# Mutating a nanobody against a Burkholderia antitoxin

The starting design is a 124-residue nanobody (VHH) set against the helices and loops of a Burkholderia protein containing an antitoxin Xre/MbcA/ParS-like toxin-binding domain. Every structure and outcome here is a prediction, with no experimental measurement behind it.

Target sequence: MIELEQYYGGDESWEKFSSLFSKYIDLPEVKELAADLNGHIDLAYTIYWVAGPKSAKKWIDSNVPALDGIRPVDCVNDPELVKRLRECLMRMPS

Starting design: QVQLQESGGGLVQPGGSLRLSCAASGFTVEDSNMSWVRQAPGEGREWVSGIMGGVGSTDYADSVKGRFTIARDNVKNTLYLLMDSLKSDDTAVYYCAKQELIEDGDTMDLGFSWGQGTQVTVSS

Predicted structure:
Amino acid sequence: MIELEQYYGGDESWEKFSSLFSKYIDLPEVKELAADLNGHIDLAYTIYWVAGPKSAKKWIDSNVPALDGIRPVDCVNDPELVKRLRECLMRMPS
Amino acid sequence: QVQLQESGGGLVQPGGSLRLSCAASGFTVEDSNMSWVRQAPGEGREWVSGIMGGVGSTDYADSVKGRFTIARDNVKNTLYLLMDSLKSDDTAVYYCAKQELIEDGDTMDLGFSWGQGTQVTVSS
């Protein structure tokens, strides 16, 4: 039971959560964010909504306490840090 | 400072309608990213709907799309959730949430301010 719950954990939840914001995928601002985020378009349009259009570019370049002071732009080259960034964003509604 | 007060919940039959309200003080609803989030008994929180500050672009979870409408009244500084075609699955405590961005020097934190919630019960 516990193993099955963990097995179906973060990646499925991330895909479900981030897909809510996929309608922003073609915005120039989102494409620009994606370029800064090593091509992670799902992170880009999710951050666009969560941090807001005015703050998203600044937030990805800021030290984030929930990420142990790491910047989102510094997470995107390490698969484990990408998971932490996703978890950080998913906690916004909770 | 920031305060959110939900109201309008209640007991309703399947197929019925409710309007939830979130009276806000200490900030301007029109300028803020605002959301409705719900939590059923024994479940985690589920994001239901959001409205982007400024232009007011709206988004909905697939489970409520076409049935729920998020709206704001900028004069009353109030957020609404209009719920139609209610189902037993919609039974939950509904919370109003304000996105917080906290900037301190070169750090920027994300968070939420929450209301106390309002109970919606859809009887079978």
């Amino acid at each position: 039971m516990i193993e099955l719950e963990q097995y179906y954990g973060g990646d499925e939840s991330w895909e479900k959560f981030s897909s809510l914001f996929s309608k922003y995928i073609d915005l120039p601002e989102v494409k620009e964010l994606a370029a800064d985020l090593n091509g992670h378009i799902d992170l880009a349009y999710t951050i666009y909504w969560v941090a807001g259009p005015k703050s998203a570019k600044k937030w990805i370049d800021s030290n984030v306490p929930a990420l142990d002071g790491i910047r989102p732009v510094d997470c995107v080259n390490d698969p484990e840090l990408v998971k932490r960034l996703r978890e950080c964003l998913m906690r916004m509604p909770s | 400072q920031v305060q959110l007060q939900e109201s309008g919940g209640g007991l309703v039959q399947p197929g019925g309608s409710l309007r939830l309200s979130c009276a806000a003080s200490g900030f301007t609803v029109e300028d803020s990213n605002m959301s409705w989030v719900r939590q059923a008994p024994g479940e985690g929180r589920e994001w239901v709907s959001g409205i982007m500050g400024g232009v007011g672009s709206t988004d909905y979870a697939d489970s409520v799309k076409g049935r729920f409408t998020i709206a704001r009244d900028n004069v009353k500084n109030t957020l609404y959730l209009l719920m139609d075609s209610l189902k037993s699955d919609d039974t939950a405590v509904y919370y109003c949430a304000k996105q917080e961005l906290i900037e301190d020097g070169d750090t920027m934190d994300l968070g939420f301010s929450w209301g106390q919630g309002t109970q919606v019960t859809v009887s079978s």

Numbering is sequential along each chain and follows no antibody scheme. Residues belong to the binder unless marked as the target's.

CDR2 lies against target Lys23, Tyr24, Tyr48, Trp49 and Pro53, while CDR1 reaches the backbone of target Trp49. CDR3 runs across target Val50, Lys58, Trp59 and Pro65, pairing its backbone with that of target Asn63. The framework joins in too: Val37, Trp47 and Trp114 gather around target Pro93.

Each step mutates the incumbent, the best design so far, and is compared with it. Mutations carry forward only when their variant becomes the incumbent.

## Step 1: p.Asn33Thr + p.Phe112Tyr

Asn33 in CDR1 hydrogen-bonds to the backbone of target Trp49, and Phe112 in CDR3 rests on target Met92. With both mutations, predicted affinity will probably stay put, so the starting design remains the incumbent.

Thr33 trades the hydrogen bond for packing, Tyr112 adds contact with target Pro93, and Ser57 loses its bond to target Tyr24. The gains and losses may cancel.

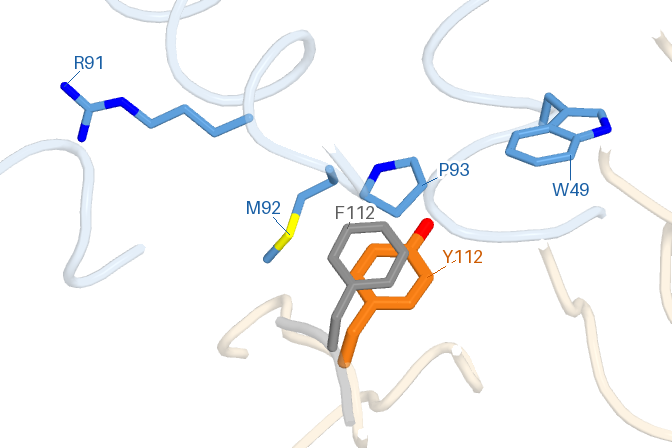
Close-up of p.Phe112Tyr, with the old side chain gray, the new one orange, and target Trp49, Arg91, Met92 and Pro93 blue. Here and below, any dashes link polar atoms that lie close in one sampled model; only those that persist from model to model count as bonds in the text.

## Step 2: p.Met52Gln + p.Met108Thr + p.Leu110Phe + p.Phe112Met

Met52 in CDR2 nestles among target Tyr24, Tyr48, Trp49 and Pro53. In CDR3, Met108 lies on target Lys58 and Trp59, Leu110 on target Val50 and Trp59, and Phe112 on target Met92. In silico, this combination should lower affinity sharply, and it is discarded.

No reliable bound arrangement emerges. Reshaping so much hydrophobic surface at once may spoil the fit, but no single mutation can be blamed.

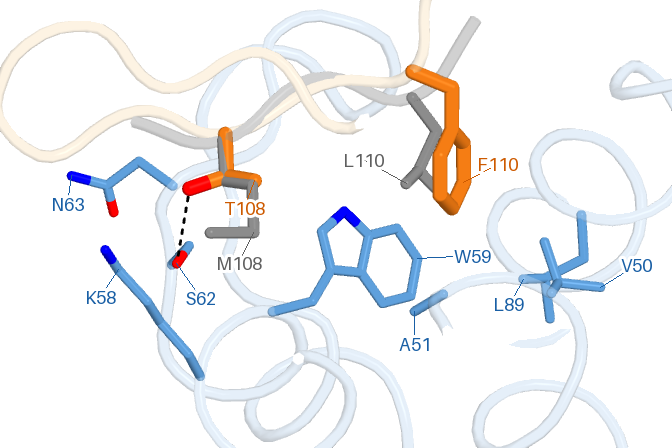
Close-up of p.Met108Thr + p.Leu110Phe with target Val50, Lys58, Trp59 and Asn63.

## Step 3: p.Met52Leu + p.Thr107Asp + p.Met108Tyr + p.Phe112Tyr

Met52, Met108 and Phe112 change again, now alongside Thr107, a CDR3 residue touching target Asn63 and Pro65. The computed verdict is detrimental, and the incumbent stands.

The binder's placement is too uncertain to read contacts from. Both this step and the previous one replace Met52 and Met108, whose flexible side chains may fit especially well, though neither step isolates them.

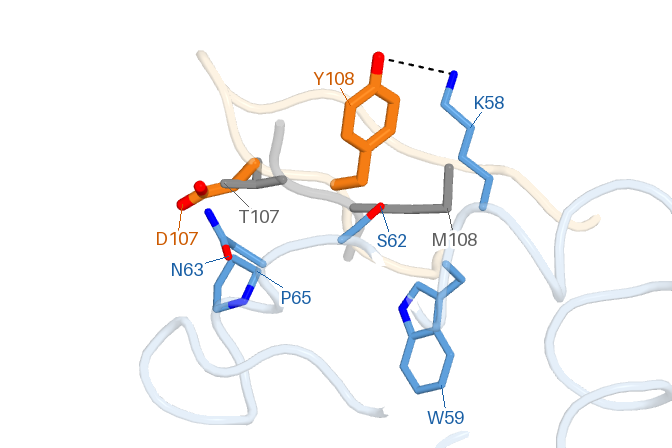
Close-up of p.Thr107Asp + p.Met108Tyr with target Lys58, Trp59, Asn63 and Pro65.

## Step 4: p.Gly53Glu

Gly53 in CDR2 has no side chain and no lasting contact with the target. With glutamate there, predicted affinity improves, and the variant becomes the incumbent.

Glu53 leans on target Pro53. Glutamate has a short hydrocarbon stem as well as a charge, so the benefit plausibly comes from covering surface that glycine cannot reach.

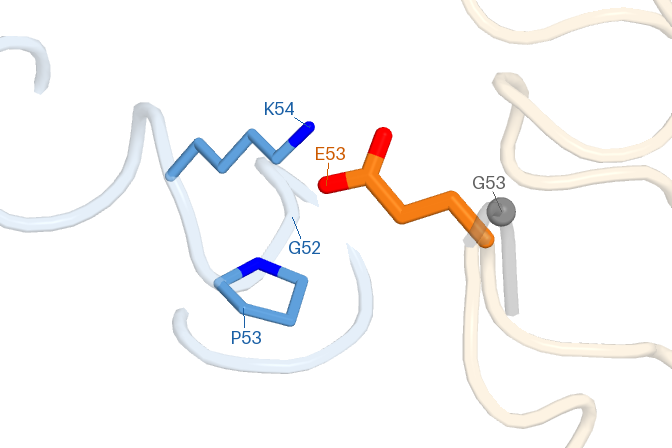
Close-up of p.Gly53Glu with target Gly52, Pro53 and Lys54.

## Step 5: p.Asp109Glu

Asp109 in CDR3 sits against target Pro65. If it is lengthened to glutamate, modelled affinity will probably hold steady, so Asp109 stays.

Glu109 keeps that contact and hydrogen-bonds to the backbone of target Ala66. The new bond may do little more than repay the cost of displacing water and ordering a longer side chain.

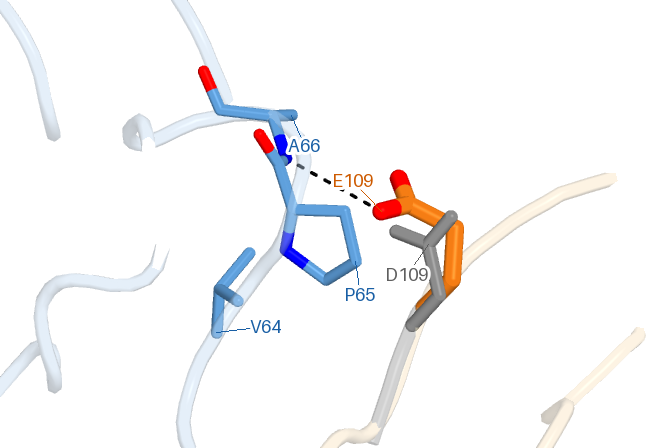
Close-up of p.Asp109Glu with target Val64, Pro65 and Ala66.

## Step 6: p.Gly50Leu

Gly50 in CDR2 only grazes target Trp49. By computation, leucine here should lower affinity, and glycine is kept.

Leu50 does press on target Trp49, but Trp47 loses target Phe21, Ser57 loses its bond to target Tyr24, and Asp59 loses its salt bridge to target Lys23. The added bulk seems to displace its neighbours, costing more than it supplies.

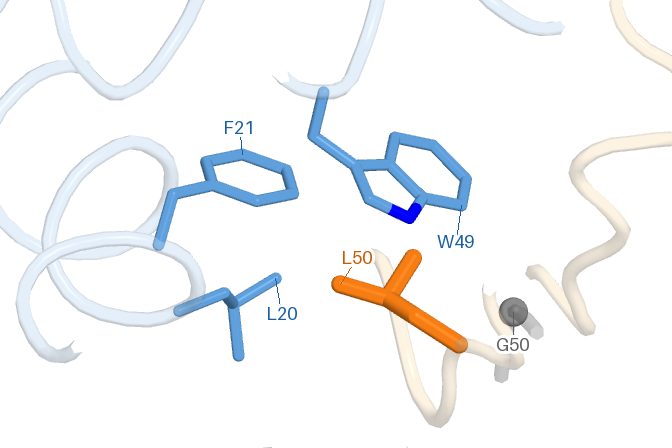
Close-up of p.Gly50Leu with target Leu20, Phe21 and Trp49.

## Step 7: p.Met52Trp + p.Ser57Ile

Met52 occupies its largely aromatic niche, while Ser57, also in CDR2, touches and hydrogen-bonds to target Tyr24. The pair of mutations is predicted to be detrimental and is dropped.

Trp52 misses target Trp49, and Ile57 finds no stable partner. Glu53 and Thr58 also lose their target contacts, and Lys65 comes close to the like-charged target Lys23. An oversized ring, the missing hydroxyl or both could be responsible.

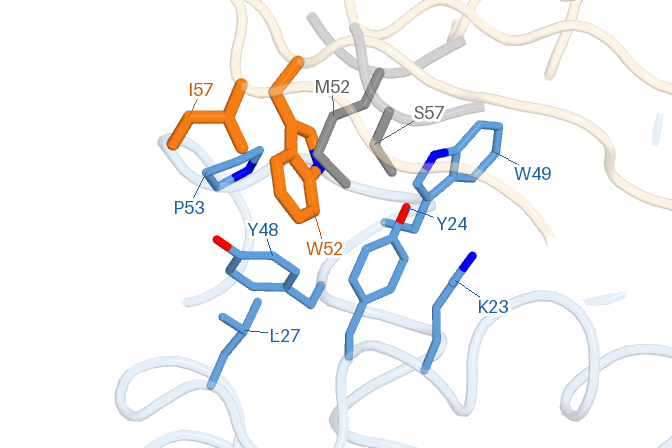
Close-up of p.Met52Trp + p.Ser57Ile with target Lys23, Tyr24, Tyr48, Trp49 and Pro53.

## Step 8: p.Glu103Asp

Glu103 in CDR3 lies along target Lys58 and forms a salt bridge with it. With the shorter acid, predicted affinity is retained, and the incumbent is unchanged.

Asp103 gives up the packing but preserves the salt bridge, suggesting that exact length matters little here while the charges still meet.

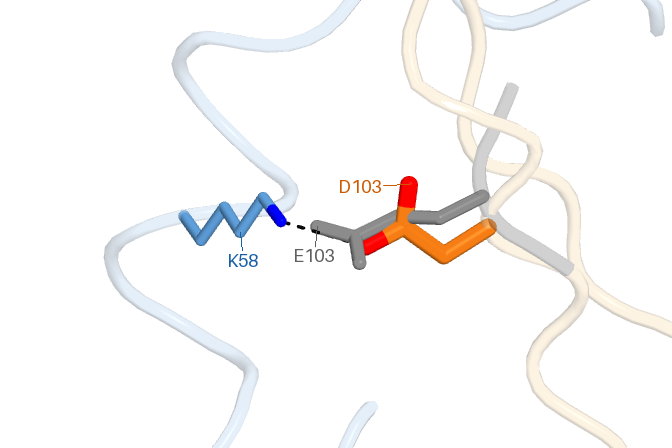
Close-up of p.Glu103Asp with target Lys58.

## Step 9: p.Met52Val + p.Glu53Tyr

Both CDR2 residues touch target Pro53, and Met52 also reaches target Tyr24, Tyr48 and Trp49. If both are replaced, computed affinity will probably decrease, so neither mutation is kept.

Tyr53 still meets target Pro53, but Val52 reaches only target Tyr24 and Trp49. Ser57 and Asp59 lose their hydrogen bonds to target Tyr24. Valine may be too short for this niche, although the tyrosine could share the blame.

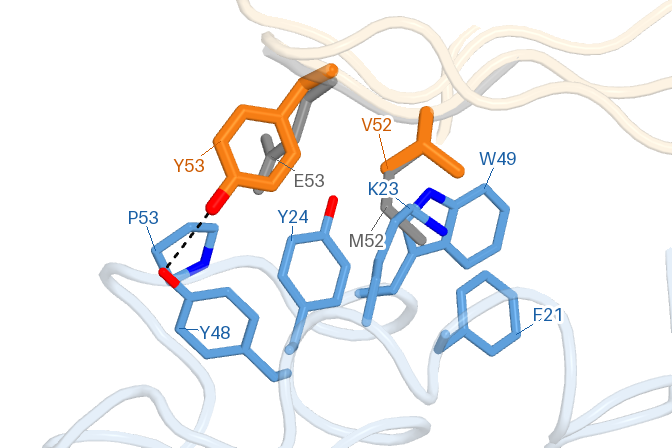
Close-up of p.Met52Val + p.Glu53Tyr, the old binder laid onto the new pose, with target Tyr24, Tyr48, Trp49 and Pro53.

## Step 10: p.Thr58Asp + p.Asp59Trp

In CDR2, the Thr58 backbone hydrogen-bonds to target Lys23. Asp59 forms a salt bridge with that lysine, touches target Phe21 and hydrogen-bonds to target Tyr24 and Trp49. In silico, the two mutations should raise affinity, and both enter the incumbent.

Asp58 keeps the backbone bond and takes over the salt bridge. The binder's new Trp59 spreads across target Leu20, Phe21, Tyr24 and Trp49. The pair appears to preserve the charge pairing while covering a hydrophobic patch with a large ring.

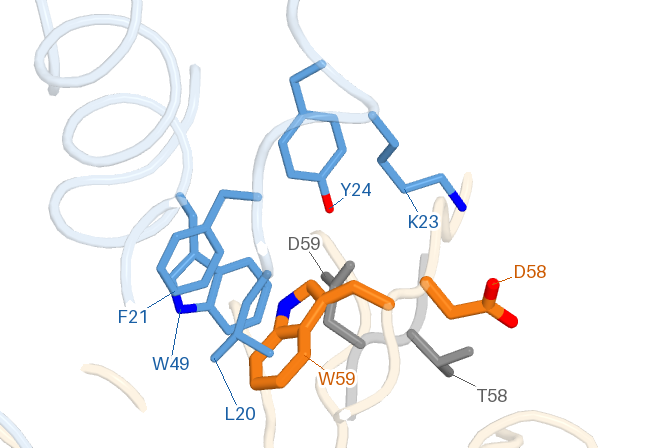
Close-up of p.Thr58Asp + p.Asp59Trp with target Leu20, Phe21, Lys23, Tyr24 and Trp49.

## Step 11: p.Trp59Asp

The binder's Trp59, lying on that patch, reverts to aspartate while Asp58 remains. The modelled verdict is detrimental, so tryptophan stays.

Asp59 recovers its salt bridge and hydrogen bonds, but its packing is confined to target Tyr24. Because only one position changes, the comparison isolates the tryptophan: burying this patch seems to be worth more than bonding to its polar groups.

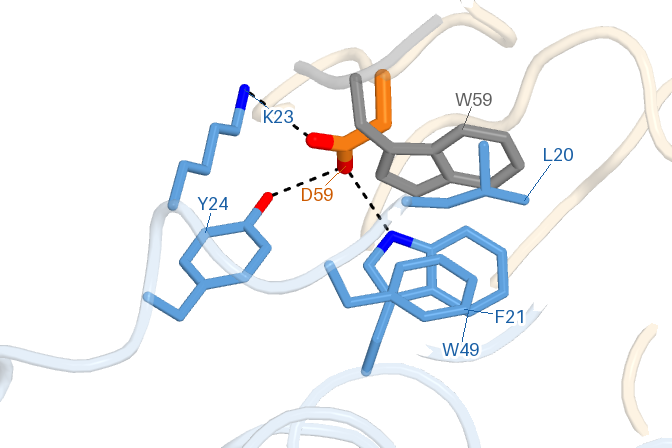
Close-up of p.Trp59Asp with target Leu20, Phe21, Lys23, Tyr24 and Trp49.

## Step 12: p.Gln99Thr

Gln99 in CDR3 brushes target Val50 and Ala51. With threonine, expected affinity matches the incumbent's, and the mutation is not adopted.

Thr99 makes only glancing contact with target Val50. Neither side chain engages the target much, which probably explains the tie.

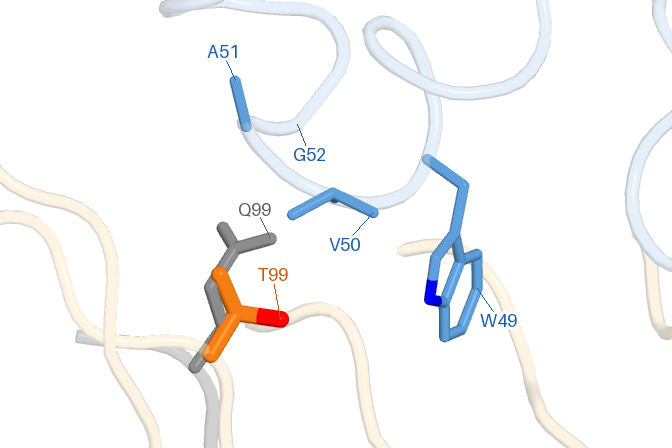
Close-up of p.Gln99Thr with target Trp49, Val50, Ala51 and Gly52.

## Step 13: p.Gln99Asn

The same loosely engaged Gln99 now keeps its amide but loses a methylene. With this mutation, predicted affinity will probably increase, and Asn99 joins the incumbent.

Asn99 hydrogen-bonds to the backbone of target Trp49 and Val50 and also rests against that tryptophan. The shorter stem apparently puts the amide where the target backbone can use it.

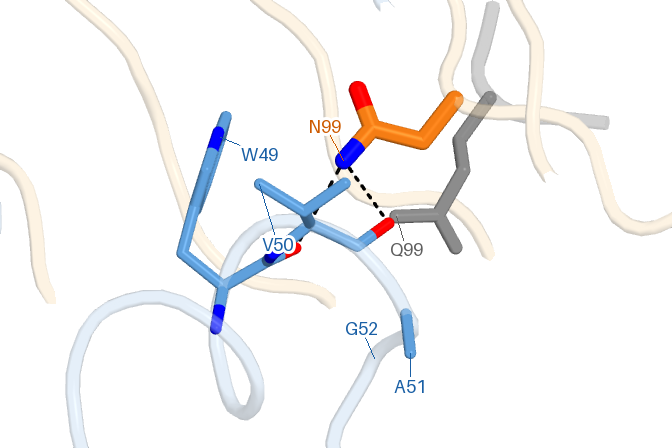
Close-up of p.Gln99Asn with target Trp49, Val50, Ala51 and Gly52.

## Step 14: p.Asp106Tyr

Asp106 in CDR3 hydrogen-bonds to target Asn63. In the model, tyrosine should not alter affinity appreciably, so aspartate remains.

Tyr106 hardly meets target Asn63, while Met108 gains contact with target Ser62. Either the lost bond is worth little or the new packing offsets it.

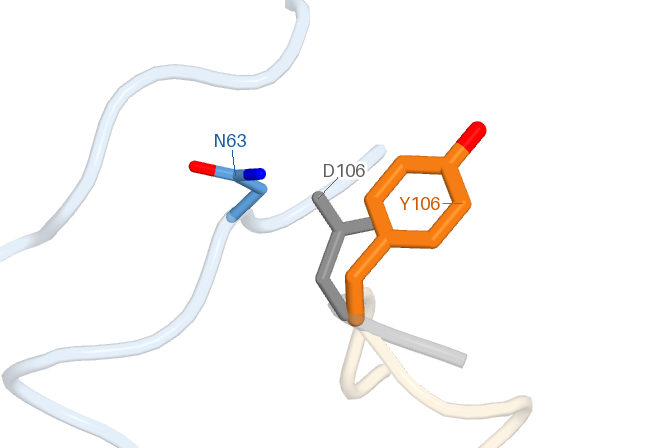
Close-up of p.Asp106Tyr with target Asn63.

## Step 15: p.Thr107Ser

Thr107 touches target Asn63 and Pro65, and serine removes its methyl group. The mutation is computed to be inconsequential and is left behind.

Ser107 keeps only target Pro65, and Asp106 loses its hydrogen bond to target Asn63. Side-chain contacts with that asparagine again look dispensable.

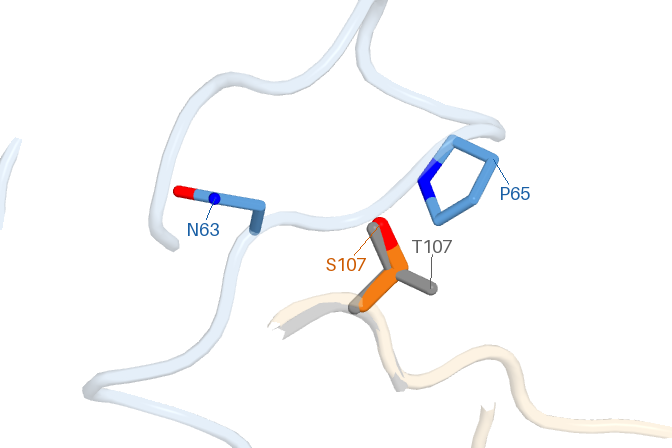
Close-up of p.Thr107Ser with target Asn63 and Pro65.

## Step 16: p.Asp109His

Asp109, still against target Pro65, exchanges its carboxylate for an imidazole ring. Predicted affinity is retained, and so is the incumbent.

His109 has no consistent target partner, while Met108 gains target Ser62 and loses its backbone bond to target Trp59. With aspartate, glutamate and histidine faring alike as single changes, this position seems tolerant.

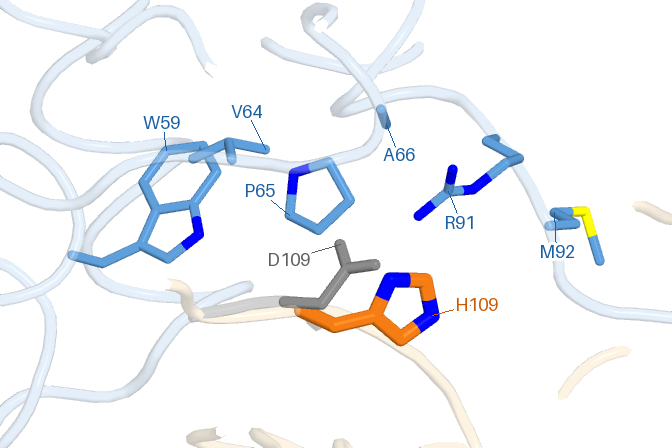
Close-up of p.Asp109His with target Trp59, Pro65, Ala66 and Arg91.

## Step 17: p.Asn99Ile

Asn99, bonded to the backbone of target Trp49 and Val50, becomes a nonpolar residue of roughly similar size. In that event, modelled affinity will probably decrease, so asparagine stays.

Ile99 lies against both target residues, but its side chain cannot hydrogen-bond. Taken with glutamine and threonine, this suggests that the position rewards a precisely placed polar group more than contact alone.

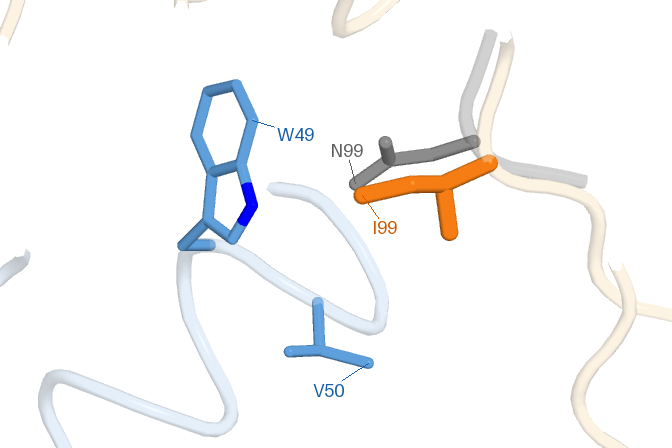
Close-up of p.Asn99Ile with target Trp49 and Val50.

## Step 18: p.Trp59Asp

The reversion recurs, now with Asn99 present, removing the ring that covers target Leu20, Phe21, Tyr24 and Trp49. In silico, it should lower affinity greatly, and the binder keeps Trp59.

Asp59 regains its polar contacts, but Asp58 loses its salt bridge to target Lys23. Uncovering the hydrophobic patch is again the likely cost. The lost bridge may add to it, though the contacts do not clearly explain the larger drop.

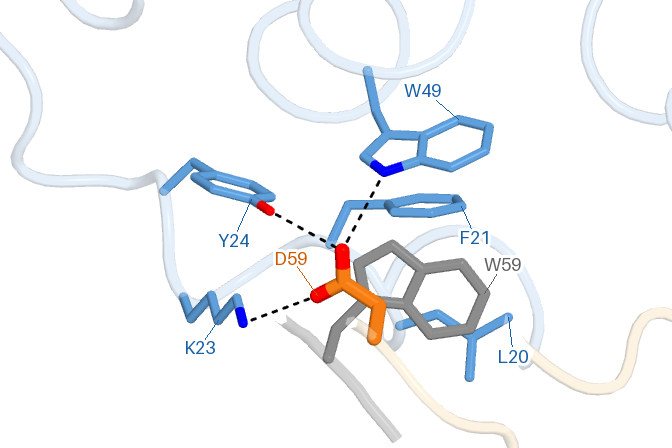
Close-up of p.Trp59Asp with target Leu20, Phe21, Lys23, Tyr24 and Trp49.

## Step 19: p.Leu101Val + p.Asp109Glu + p.Leu110Ile + p.Phe112Tyr

In the incumbent's CDR3, Leu101 touches target Ser55 and Asp109 touches target Pro65. Leu110 meets target Val50, Ala51 and Trp59, while Phe112 rests on target Met92 and Pro93. The predicted verdict on these conservative mutations is beneficial, and all four carry forward.

Val101 adds target Ala51, and Ile110 adds target Cys88. Glu109 gains a bond to the backbone of target Ala66 and a salt bridge with target Arg91, while Tyr112 keeps only target Pro93. Closer packing and the new bridge, absent in step 5, may both help, but no mutation can be credited individually.

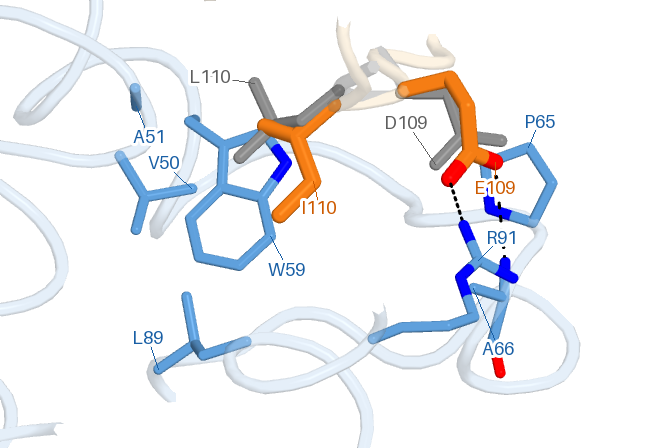
Close-up of p.Asp109Glu + p.Leu110Ile with target Val50, Trp59, Pro65, Ala66 and Arg91.

## The best design

The overall best is the step 19 variant, predicted to bind far better than the start. It carries p.Gly53Glu + p.Thr58Asp + p.Asp59Trp + p.Gln99Asn + p.Leu101Val + p.Asp109Glu + p.Leu110Ile + p.Phe112Tyr.

Final design: QVQLQESGGGLVQPGGSLRLSCAASGFTVEDSNMSWVRQAPGEGREWVSGIMEGVGSDWYADSVKGRFTIARDNVKNTLYLLMDSLKSDDTAVYYCAKNEVIEDGDTMEIGYSWGQGTQVTVSS

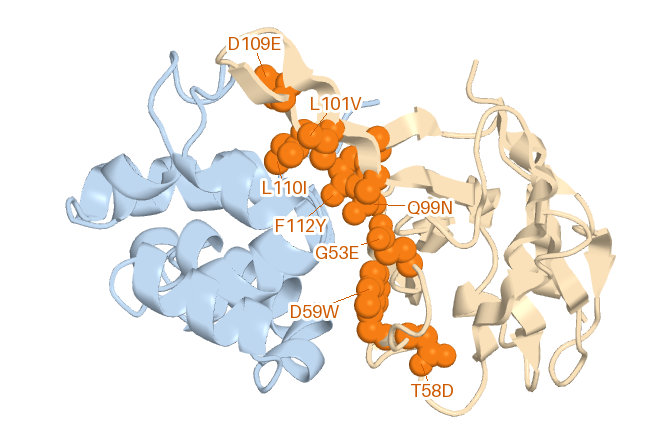
The whole final complex, with the target pale blue, the binder pale orange and side chains that differ from the start as orange spheres.

## What this target wants from a binder

The predictions most clearly favor a large aromatic residue, tryptophan, at binder position 59, covering target Leu20, Phe21, Tyr24 and Trp49. They also favor asparagine's short amide at 99, bonded to the backbone of target Trp49 and Val50, and glutamate over glycine at 53, against target Pro53.

The favored design surrounds these with acids: Glu53 pairs with target Lys54, Asp58 with target Lys23, Glu103 with target Lys58 and Glu109 with target Arg91. Hydrophobic Met52 fills the niche by target Tyr48, Met108 and Ile110 cover target Trp59, and the CDR3 backbone pairs with target Asn63. The individual worth of these contacts is less certain. Positions 103, 106, 107 and 109 tolerate the single mutations tried.

The predictions disfavor bulk at binder position 50, aspartate at 59 and a nonpolar replacement for Asn99. Replacing Met52 also looks risky: every variant lacking it is predicted to bind worse, although each carries other mutations too.